Mutating a minibinder against a bacterial CYTH domain protein

The target is a CYTH domain-containing protein from bacteria.

Target sequence: MILEIERKFLVLKEKLPPLGEGEKILQAYLGLDPVVRVRVTGQKGILTVKGKGLLSRQEIETGIEREKALALLKLRVAGSRVIEKTRHIITHGGKKWELDLFEGELAGLVVAEIELEAEDEEFTLPPWAGSEVTFDPRYQNANMAGMK

Starting minibinder: QSLLEFLQEFIDEFDRNNIPELAELAKKYRKKLKENEGDKDEVKKLILQLIEEAQKVLNRQGRRVQKGELTKKQVRAVYQFGELMLDAYSYYIQ

Predicted structure:
């Protein structure tokens, strides 16, 4: 069973409303077999380990101290990058969207995601939503981190 | 469970739920992958081609979902196939 159902869209930046404060996120990959991902957000770190597989993969996630997460970012796979982004929450049609403004090497990219309770849940597209990229691997976090 | 086995399960699902565009895509690539099973470079190439073609079909189906044109079972099958394509990219390409 999928715990989260999400759809992902590129964003028409010129149509965005003014954004308030967002939350800075740093994320990097320590390996792909298994997948080891570290994320720094706010005052905490998150370590995620995911087994490789098709449609059924074990996932273990745990909180870690922010300082340890920052140190782990330095141990990322050689040649990969730290993903830097600021996440904003926007409500449209009663639904919450996570809008990520990428920074650093990915500056200029803006991607939005909506979390759904079911695959067939209806929602209205905001005027700032561009092309859907839900199943485009180029916009998966590991790929954007330069993992091969 | 292998990519070939998943493709067969989705072929059956798409036939059962009348999503012929995805059924034909899955049939095409299951055959090509089976025929090239021992050639790792060709298999990677075929999987990337499958994923690229699937993106176009999945985007078309996603627009139908947005318009309310698909049943709940069809929507589920479409998005689970999309997840398989993302997982295949991670497993075989990265």
């Amino acid at each position: 069973m999928i715990l989260e159902i999400e759809r992902k869209f590129l964003v028409l930046k010129e149509k965005l409303p003014p954004l308030g404060e967002g939350e800075k996120i740093l994320q990097a990959y320590l390996g792909l077999d298994p997948v080891v991902r570290v994320r720094v957000t706010g005052q905490k770190g998150i370590l995620t380990v995911k087994g490789k597989g098709l449609l059924s993969r074990q996932e273990i996630e745990t909180g870690i101290e922010r300082e340890k997460a920052l140190a782990l970012l330095k141990l990322r796979v050689a040649g990969s990058r730290v993903i830097e982004k600021t996440r904003h929450i926007i409500t449209h049609g009663g639904k919450k969207w996570e809008l990520d403004l990428f920074e650093g090497e990915l500056a200029g990219l803006v991607v939005a995601e909506i979390e759904l309770e079911a695959e067939d849940e209806e929602f209205t597209l905001p005027p700032w939503a561009g092309s859907e990229v839900t199943f485009d691997p180029r916009y998966q976090n590991a790929n954007m981190a330069g993992m091969k | 469970q292998s990519l070939l086995e998943f493709l067969q399960e989705f072929i059956d699902e798409f036939d059962r739920n009348n999503i012929p565009e995805l059924a034909e895509l899955a049939k095409k690539y299951r055959k090509k992958l089976k025929e090239n099973e021992g050639d790792k470079d060709e298999v990677k190439k075929l999987i990337l081609q499958l994923i690229e073609e699937a993106q176009k079909v999945l985007n078309r189906q996603g627009r139908r979902v947005q318009k309310g044109e698909l049943t709940k079972k069809q929507v589920r099958a479409v998005y689970q196939f999309g997840e398989l394509m993302l997982d295949a990219y991670s497993y075989y390409i990265q």

Every structure and binding outcome here is a computational prediction, and none comes from an experiment.

Q: What does Ala88Met, in the binder's fourth helix, do to the starting design?

A: Predicted affinity is essentially unchanged. Alanine only grazes target Leu54, and the longer methionine does no more, so its extra hydrophobic surface seems to go unused. Elsewhere, binder Arg76 comes to rest against target Glu119. The starting design remains the running best.

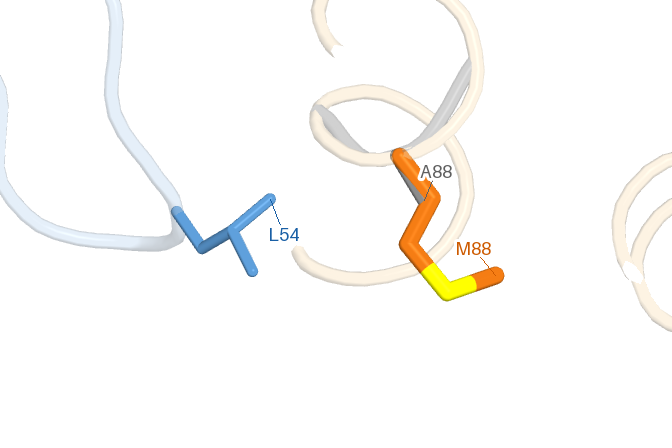
Ala88Met beside target Leu54, with the old side chain in gray, the new one in orange and the target's residues in blue. Throughout, dashed lines are the polar contacts of just the one model drawn; the text goes by what most predictions agree on, which may be fewer bonds.

Q: How does Val75Met, earlier in the same helix, fare?

A: It is predicted to improve binding. Valine lies against target Glu119 and Asp120, while methionine keeps only Asp120. Binder Tyr79 trades its contacts with target Arg7 for a hydrogen bond to the backbone of target Glu6, and binder Gln55 loses its hydrogen bond to target Asp136. Flexible methionine may fit this loop better than branched valine, but the contacts do not explain the gain. Val75Met is carried forward.

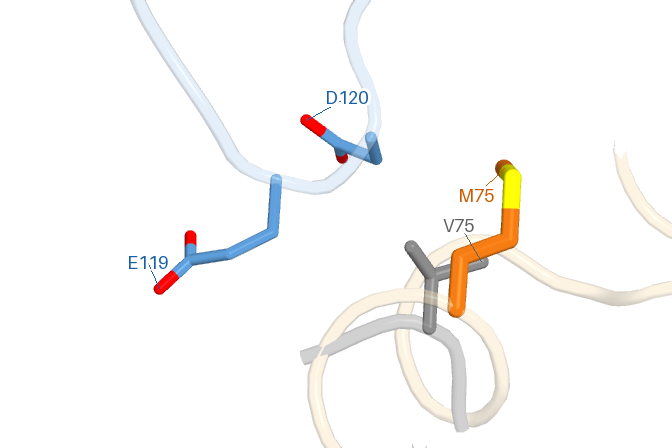
Val75Met with target Glu119 and Asp120.

Q: What happens with Phe6Tyr in the first helix?

A: Predicted affinity decreases. Both rings sit against target Leu54 and Leu55, and tyrosine adds a hydrogen bond to the backbone of Leu54. Binder Gln55 also regains its bond to target Asp136. These additions leave the loss unexplained, although a new hydrogen bond need not pay, since its partners must give up bonds to water. The mutation is set aside.

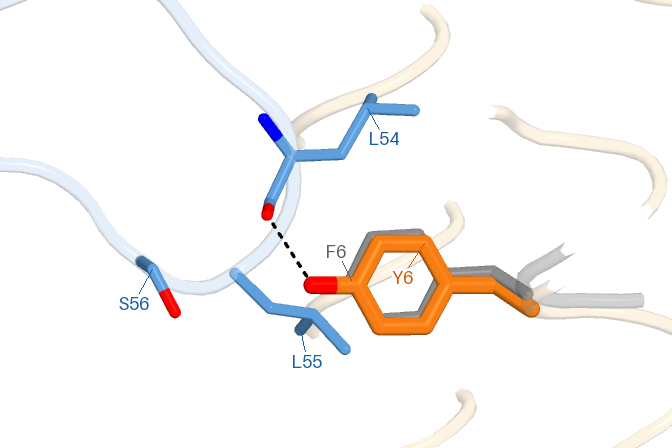
Phe6Tyr with target Leu54, Leu55 and Ser56.

Q: What about Gln80Arg in the fourth helix?

A: This candidate is a poorer predicted binder than the running best. Neither side chain does more than brush target Leu55 and Glu119, so the new positive charge finds no salt bridge. The cost may be indirect: binder Glu83 ends up near the like-charged target Glu119, and binder Gln66 no longer leans on target Phe123.

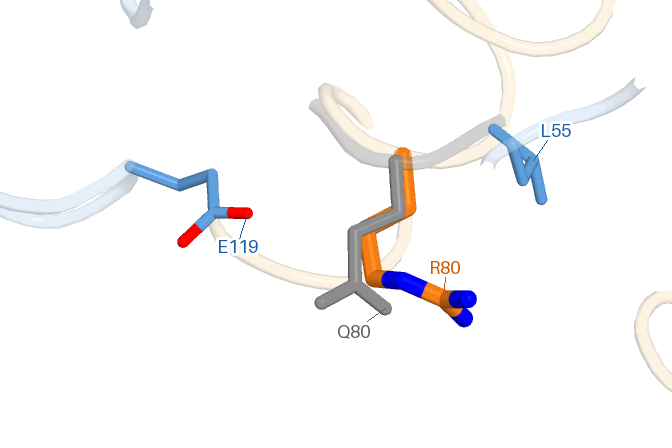
Gln80Arg near target Leu55 and Glu119.

Q: What comes of pairing Gly62Leu in the third helix with Ser90Asp in the fourth?

A: The pair is predicted to boost binding. Glycine hardly reaches target Arg7 and Glu132, whereas leucine nestles against both and against target Phe135. Serine has no lasting partner, whereas aspartate forms a salt bridge with target Arg57 and, through its backbone, a hydrogen bond to target Lys52. Filling a gap and pairing a charge could each help, and their shares cannot be separated. Both mutations join Val75Met in the running best.

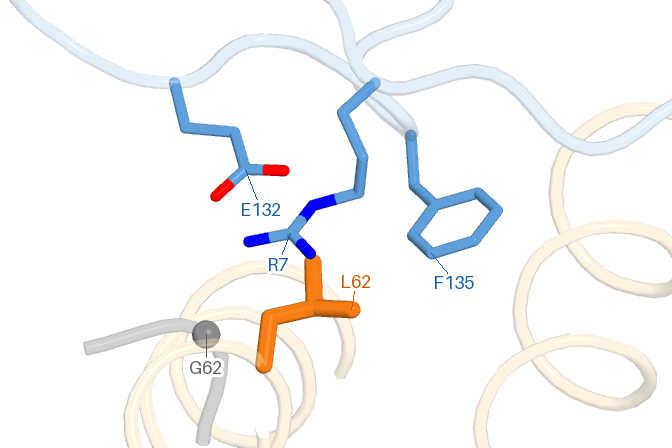
Gly62Leu with target Arg7, Glu132 and Phe135.

Q: How do Leu62Gln and Arg76Lys, in the third and fourth helices, compare with that design?

A: They are predicted to impair binding and are not kept. Glutamine retains leucine's neighbors and adds a hydrogen bond to target Glu132. Lysine still touches target Glu119 but lacks arginine's salt bridge to it. Among other shifts, binder Lys72 gains a salt bridge to target Asp120, while binder Ile51 leaves target Pro137. Either the lost bridge or a polar amide beside target Phe135 might be responsible.

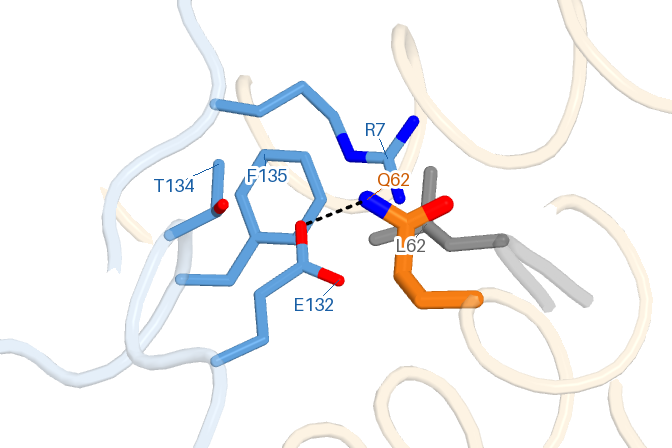
Leu62Gln among target Arg7, Glu132, Thr134 and Phe135.

Q: What if Gln55Gly, in the third helix, accompanies the reversion Met75Val?

A: Predicted affinity decreases sharply, and the binder cannot be placed reliably on the target. In the running best, Gln55 lies against target Phe135 and Asp136 and hydrogen bonds to the latter, while Met75 meets target Glu119. Glycine has no side chain to do that work and may loosen the helix, and valine undoes an earlier gain, so both could contribute.

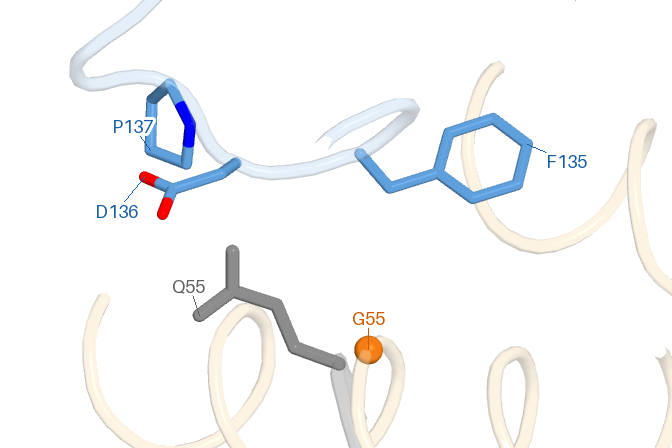
Gln55Gly, overlaid on the earlier design's pose, with target Phe135, Asp136 and Pro137.

Q: What is the effect of Gly82Leu with Leu86Ile, a turn apart in the fourth helix?

A: The result is a far poorer predicted binder, with no dependable bound arrangement. Beforehand, binder Gly82 just reaches target Phe135, and binder Leu86 fits against target Phe135, Pro137 and Gln140. There may be no room for leucine at 82, or isoleucine, which branches nearer the backbone, may be the wrong shape for this patch.

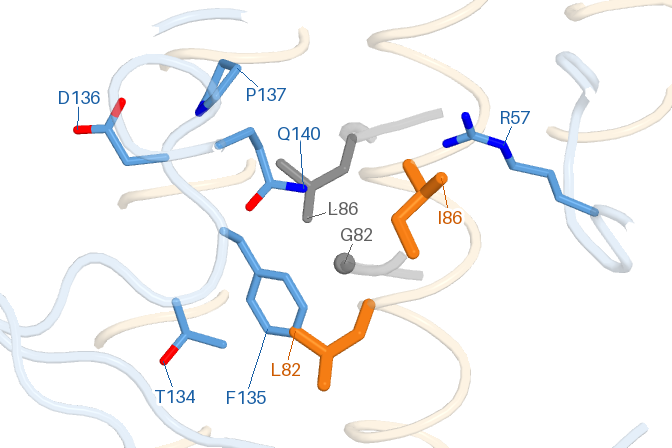
Leu86Ile and Gly82Leu, overlaid on the earlier pose, near target Phe135, Pro137 and Gln140.

Q: How does a candidate with Gln55Tyr, Leu62Tyr and Tyr79Leu perform?

A: These mutations are predicted to diminish binding greatly. Binder Tyr55 hydrogen bonds to the backbone of target Glu132 in place of glutamine's bond to Asp136. Binder Tyr62 lacks leucine's contact with target Arg7, and binder Gln66 loses its bond to that arginine. In the fourth helix, Leu79 keeps target Glu119 and Phe135 but gives up Ile5 and the backbone bond to Glu6. Together, this suggests a weakened hold on the target's first strand.

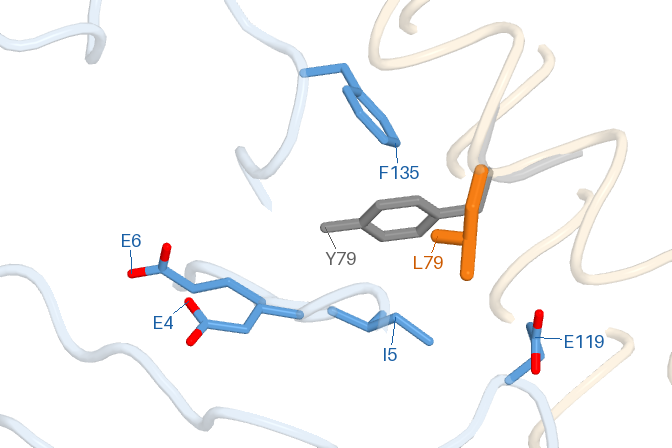
Tyr79Leu with target Ile5, Glu6, Glu119 and Phe135.

Q: What follows from Gln66Glu in the third helix, plus Asp87Lys and Tyr89Phe in the fourth?

A: Predicted affinity decreases steeply, and the binder docks differently. Residue 66 leaves target Arg7 and Phe123 for the backbone of Lys52. Binder Asp87 had gripped target Leu54, Leu55 and Arg57, but lysine finds no stable partner. Residue 89 moves from target Pro137 and Asn143 to Leu30, Val36 and Leu72. Reversing the charge that paired with Arg57 is a plausible trigger, though it is not tested alone.

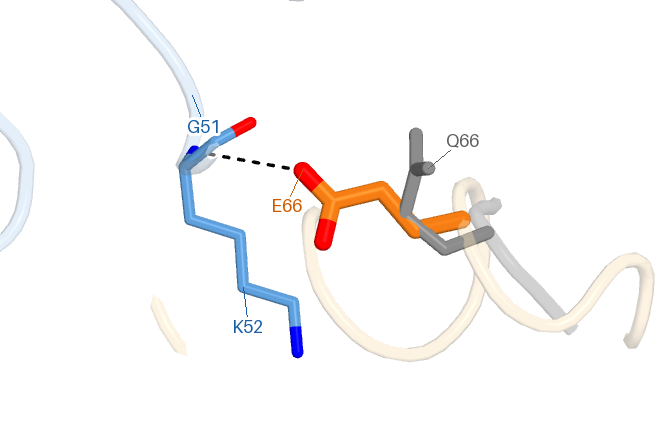
Gln66Glu near target Gly51 and Lys52, with the old binder overlaid on the new pose.

Q: And Lys72Leu with Tyr89Asn, toward opposite ends of the fourth helix?

A: They are predicted to impair binding severely, leaving no trustworthy model of the complex. Binder Lys72 had rested on target Asp120, an acidic neighbor that probably suits lysine better than leucine. Binder Tyr89 had covered target Pro137 and Asn143, and small, polar asparagine is unlikely to replace a ring against proline. Either loss could matter.

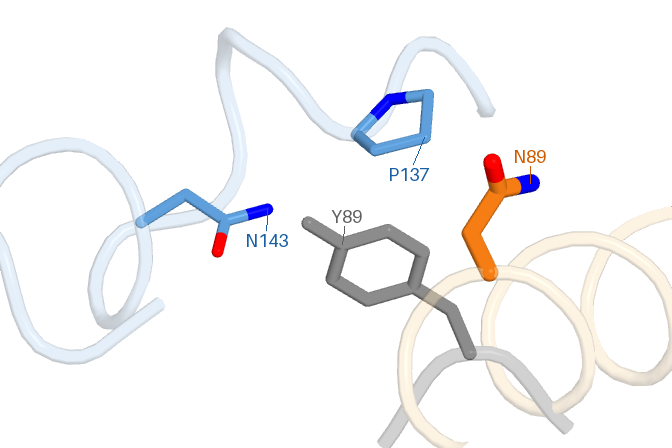
Tyr89Asn with target Pro137 and Asn143.

Q: What do Gln66Leu, Gly82Met and, at the binder's tail, Gln94His do together?

A: This candidate is a much poorer predicted binder, and its position on the target is uncertain. Leucine's side chain cannot make the hydrogen bonds that Gln66 offers to target Arg7 and the backbone of Phe123. Methionine may crowd target Phe135, and histidine may disturb the bond from Gln94 to target Asn143.

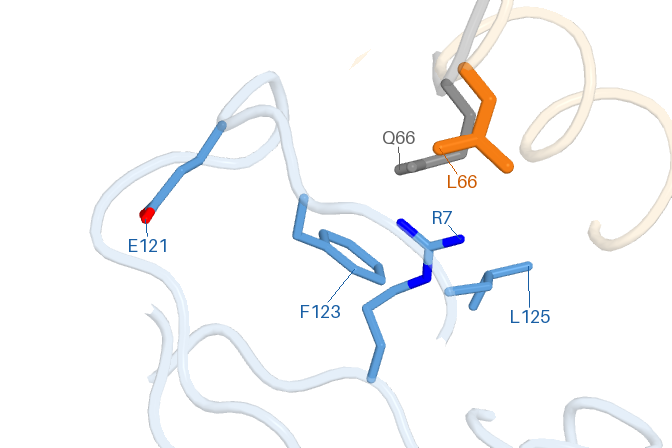
Gln66Leu, overlaid on the earlier pose, with target Arg7, Glu121, Phe123 and Leu125.

Q: How does the design respond to Leu58Arg in the third helix, with Arg76Val and Tyr79Met?

A: Predicted affinity decreases by a wide margin. Binder Arg58 stays on target Phe135 and adds a bond to its backbone, but Val76 cannot keep the salt bridge to target Glu119. Binder Met79 picks up target Arg7 while losing Ile5 and the bond to Glu6. Binder Leu62 and Gln66 also let go of Arg7. The lost polar links and packing may outweigh the additions.

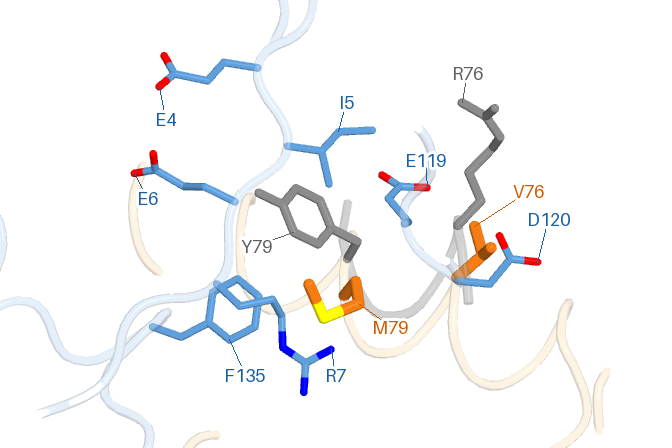
Tyr79Met and Arg76Val with target Ile5, Glu6, Arg7, Glu119 and Phe135.

Q: What results from Arg76Ser, Tyr79Ser and Gly82Glu, all in the fourth helix?

A: They are predicted to diminish binding drastically, and no convincing complex emerges. Serine can supply neither arginine's salt bridge to target Glu119 nor tyrosine's broad contact with target Ile5, Glu119 and Phe135. Glutamate would also bring bulk and charge close to that phenylalanine. The running best stands.

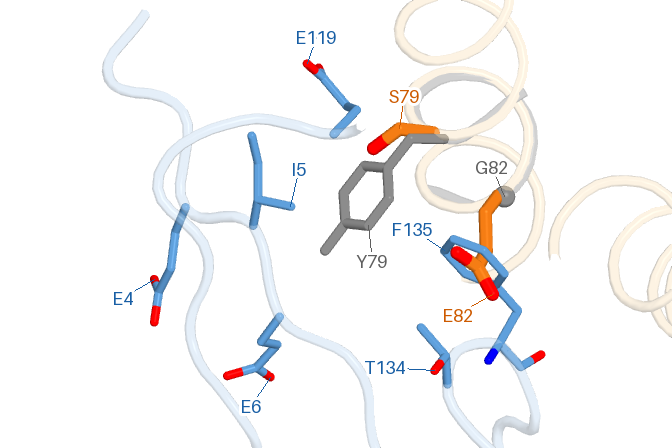
Tyr79Ser and Gly82Glu, overlaid on the earlier pose, near target Ile5, Glu119 and Phe135.

Q: What happens when Phe6Tyr and Gln80Arg return alongside Tyr91Glu, late in the fourth helix?

A: Predicted affinity increases, and all three mutations are kept. Binder Tyr6 again bonds to the backbone of target Leu54, while Arg80 only skims target Leu55. Binder Tyr91 had lain over target Gly53 and Leu54, whereas glutamate hydrogen bonds to the backbone of Gly53. Since the first two mutations each lost ground alone, Tyr91Glu is a tempting explanation. However, it is never tested by itself, and the running best has since acquired Leu62 and Asp90.

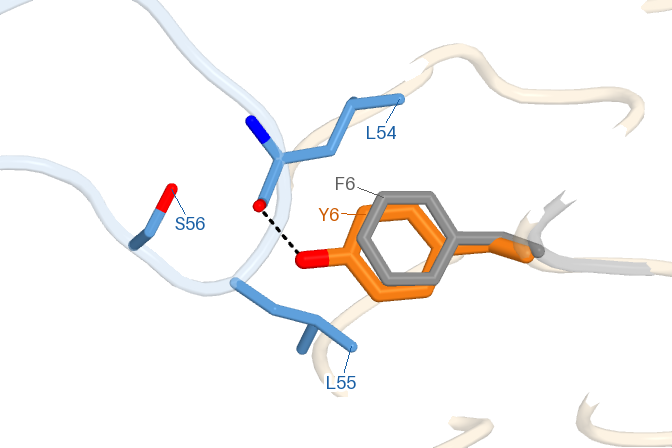
Phe6Tyr beside target Leu54, Leu55 and Ser56.

This last candidate is the best overall and a far better predicted binder than the start. It carries Phe6Tyr, Gly62Leu, Val75Met, Gln80Arg, Ser90Asp and Tyr91Glu.

Final minibinder: QSLLEYLQEFIDEFDRNNIPELAELAKKYRKKLKENEGDKDEVKKLILQLIEEAQKVLNRQLRRVQKGELTKKQMRAVYRFGELMLDAYDEYIQ

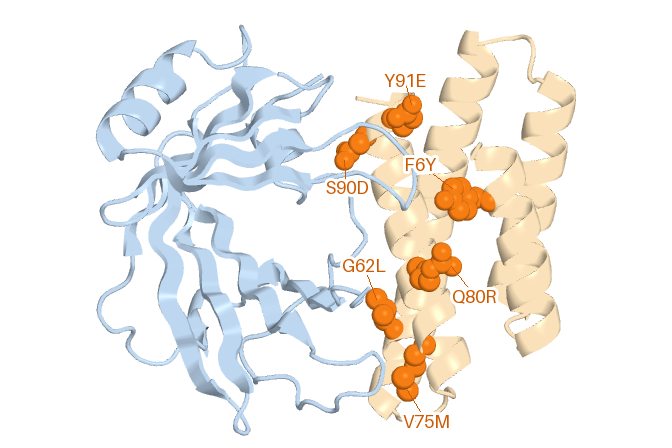
The final complex, with the target pale blue, the binder pale orange and side chains that differ from the start as orange spheres.

The predictions favor hydrophobic cover for two target loops. Binder Leu3, Phe10, Leu84 and an aromatic ring at 6 gather around target Leu54 and Leu55. Binder Ile51, Leu58, Leu62, Leu86 and Tyr89 cover the patch formed by target Phe135 and Pro137. Beside target Glu119 and Asp120, methionine is preferred to valine at binder position 75, the only gain traced to a single mutation.

Around these patches, the predictions favor matched polar partners: binder Asp87 and Asp90 for target Arg57, binder Arg76 for target Glu119, and binder Glu91 for the backbone of target Gly53. They also favor keeping binder Gln55 for target Asp136, and binder Gln66 and Tyr79 for the region around target Arg7. They argue against enlarging binder Gly82, making position 87 positive, or replacing Gln55, Gln66, Tyr79 or Tyr89, although each warning rests on candidates with several mutations at once.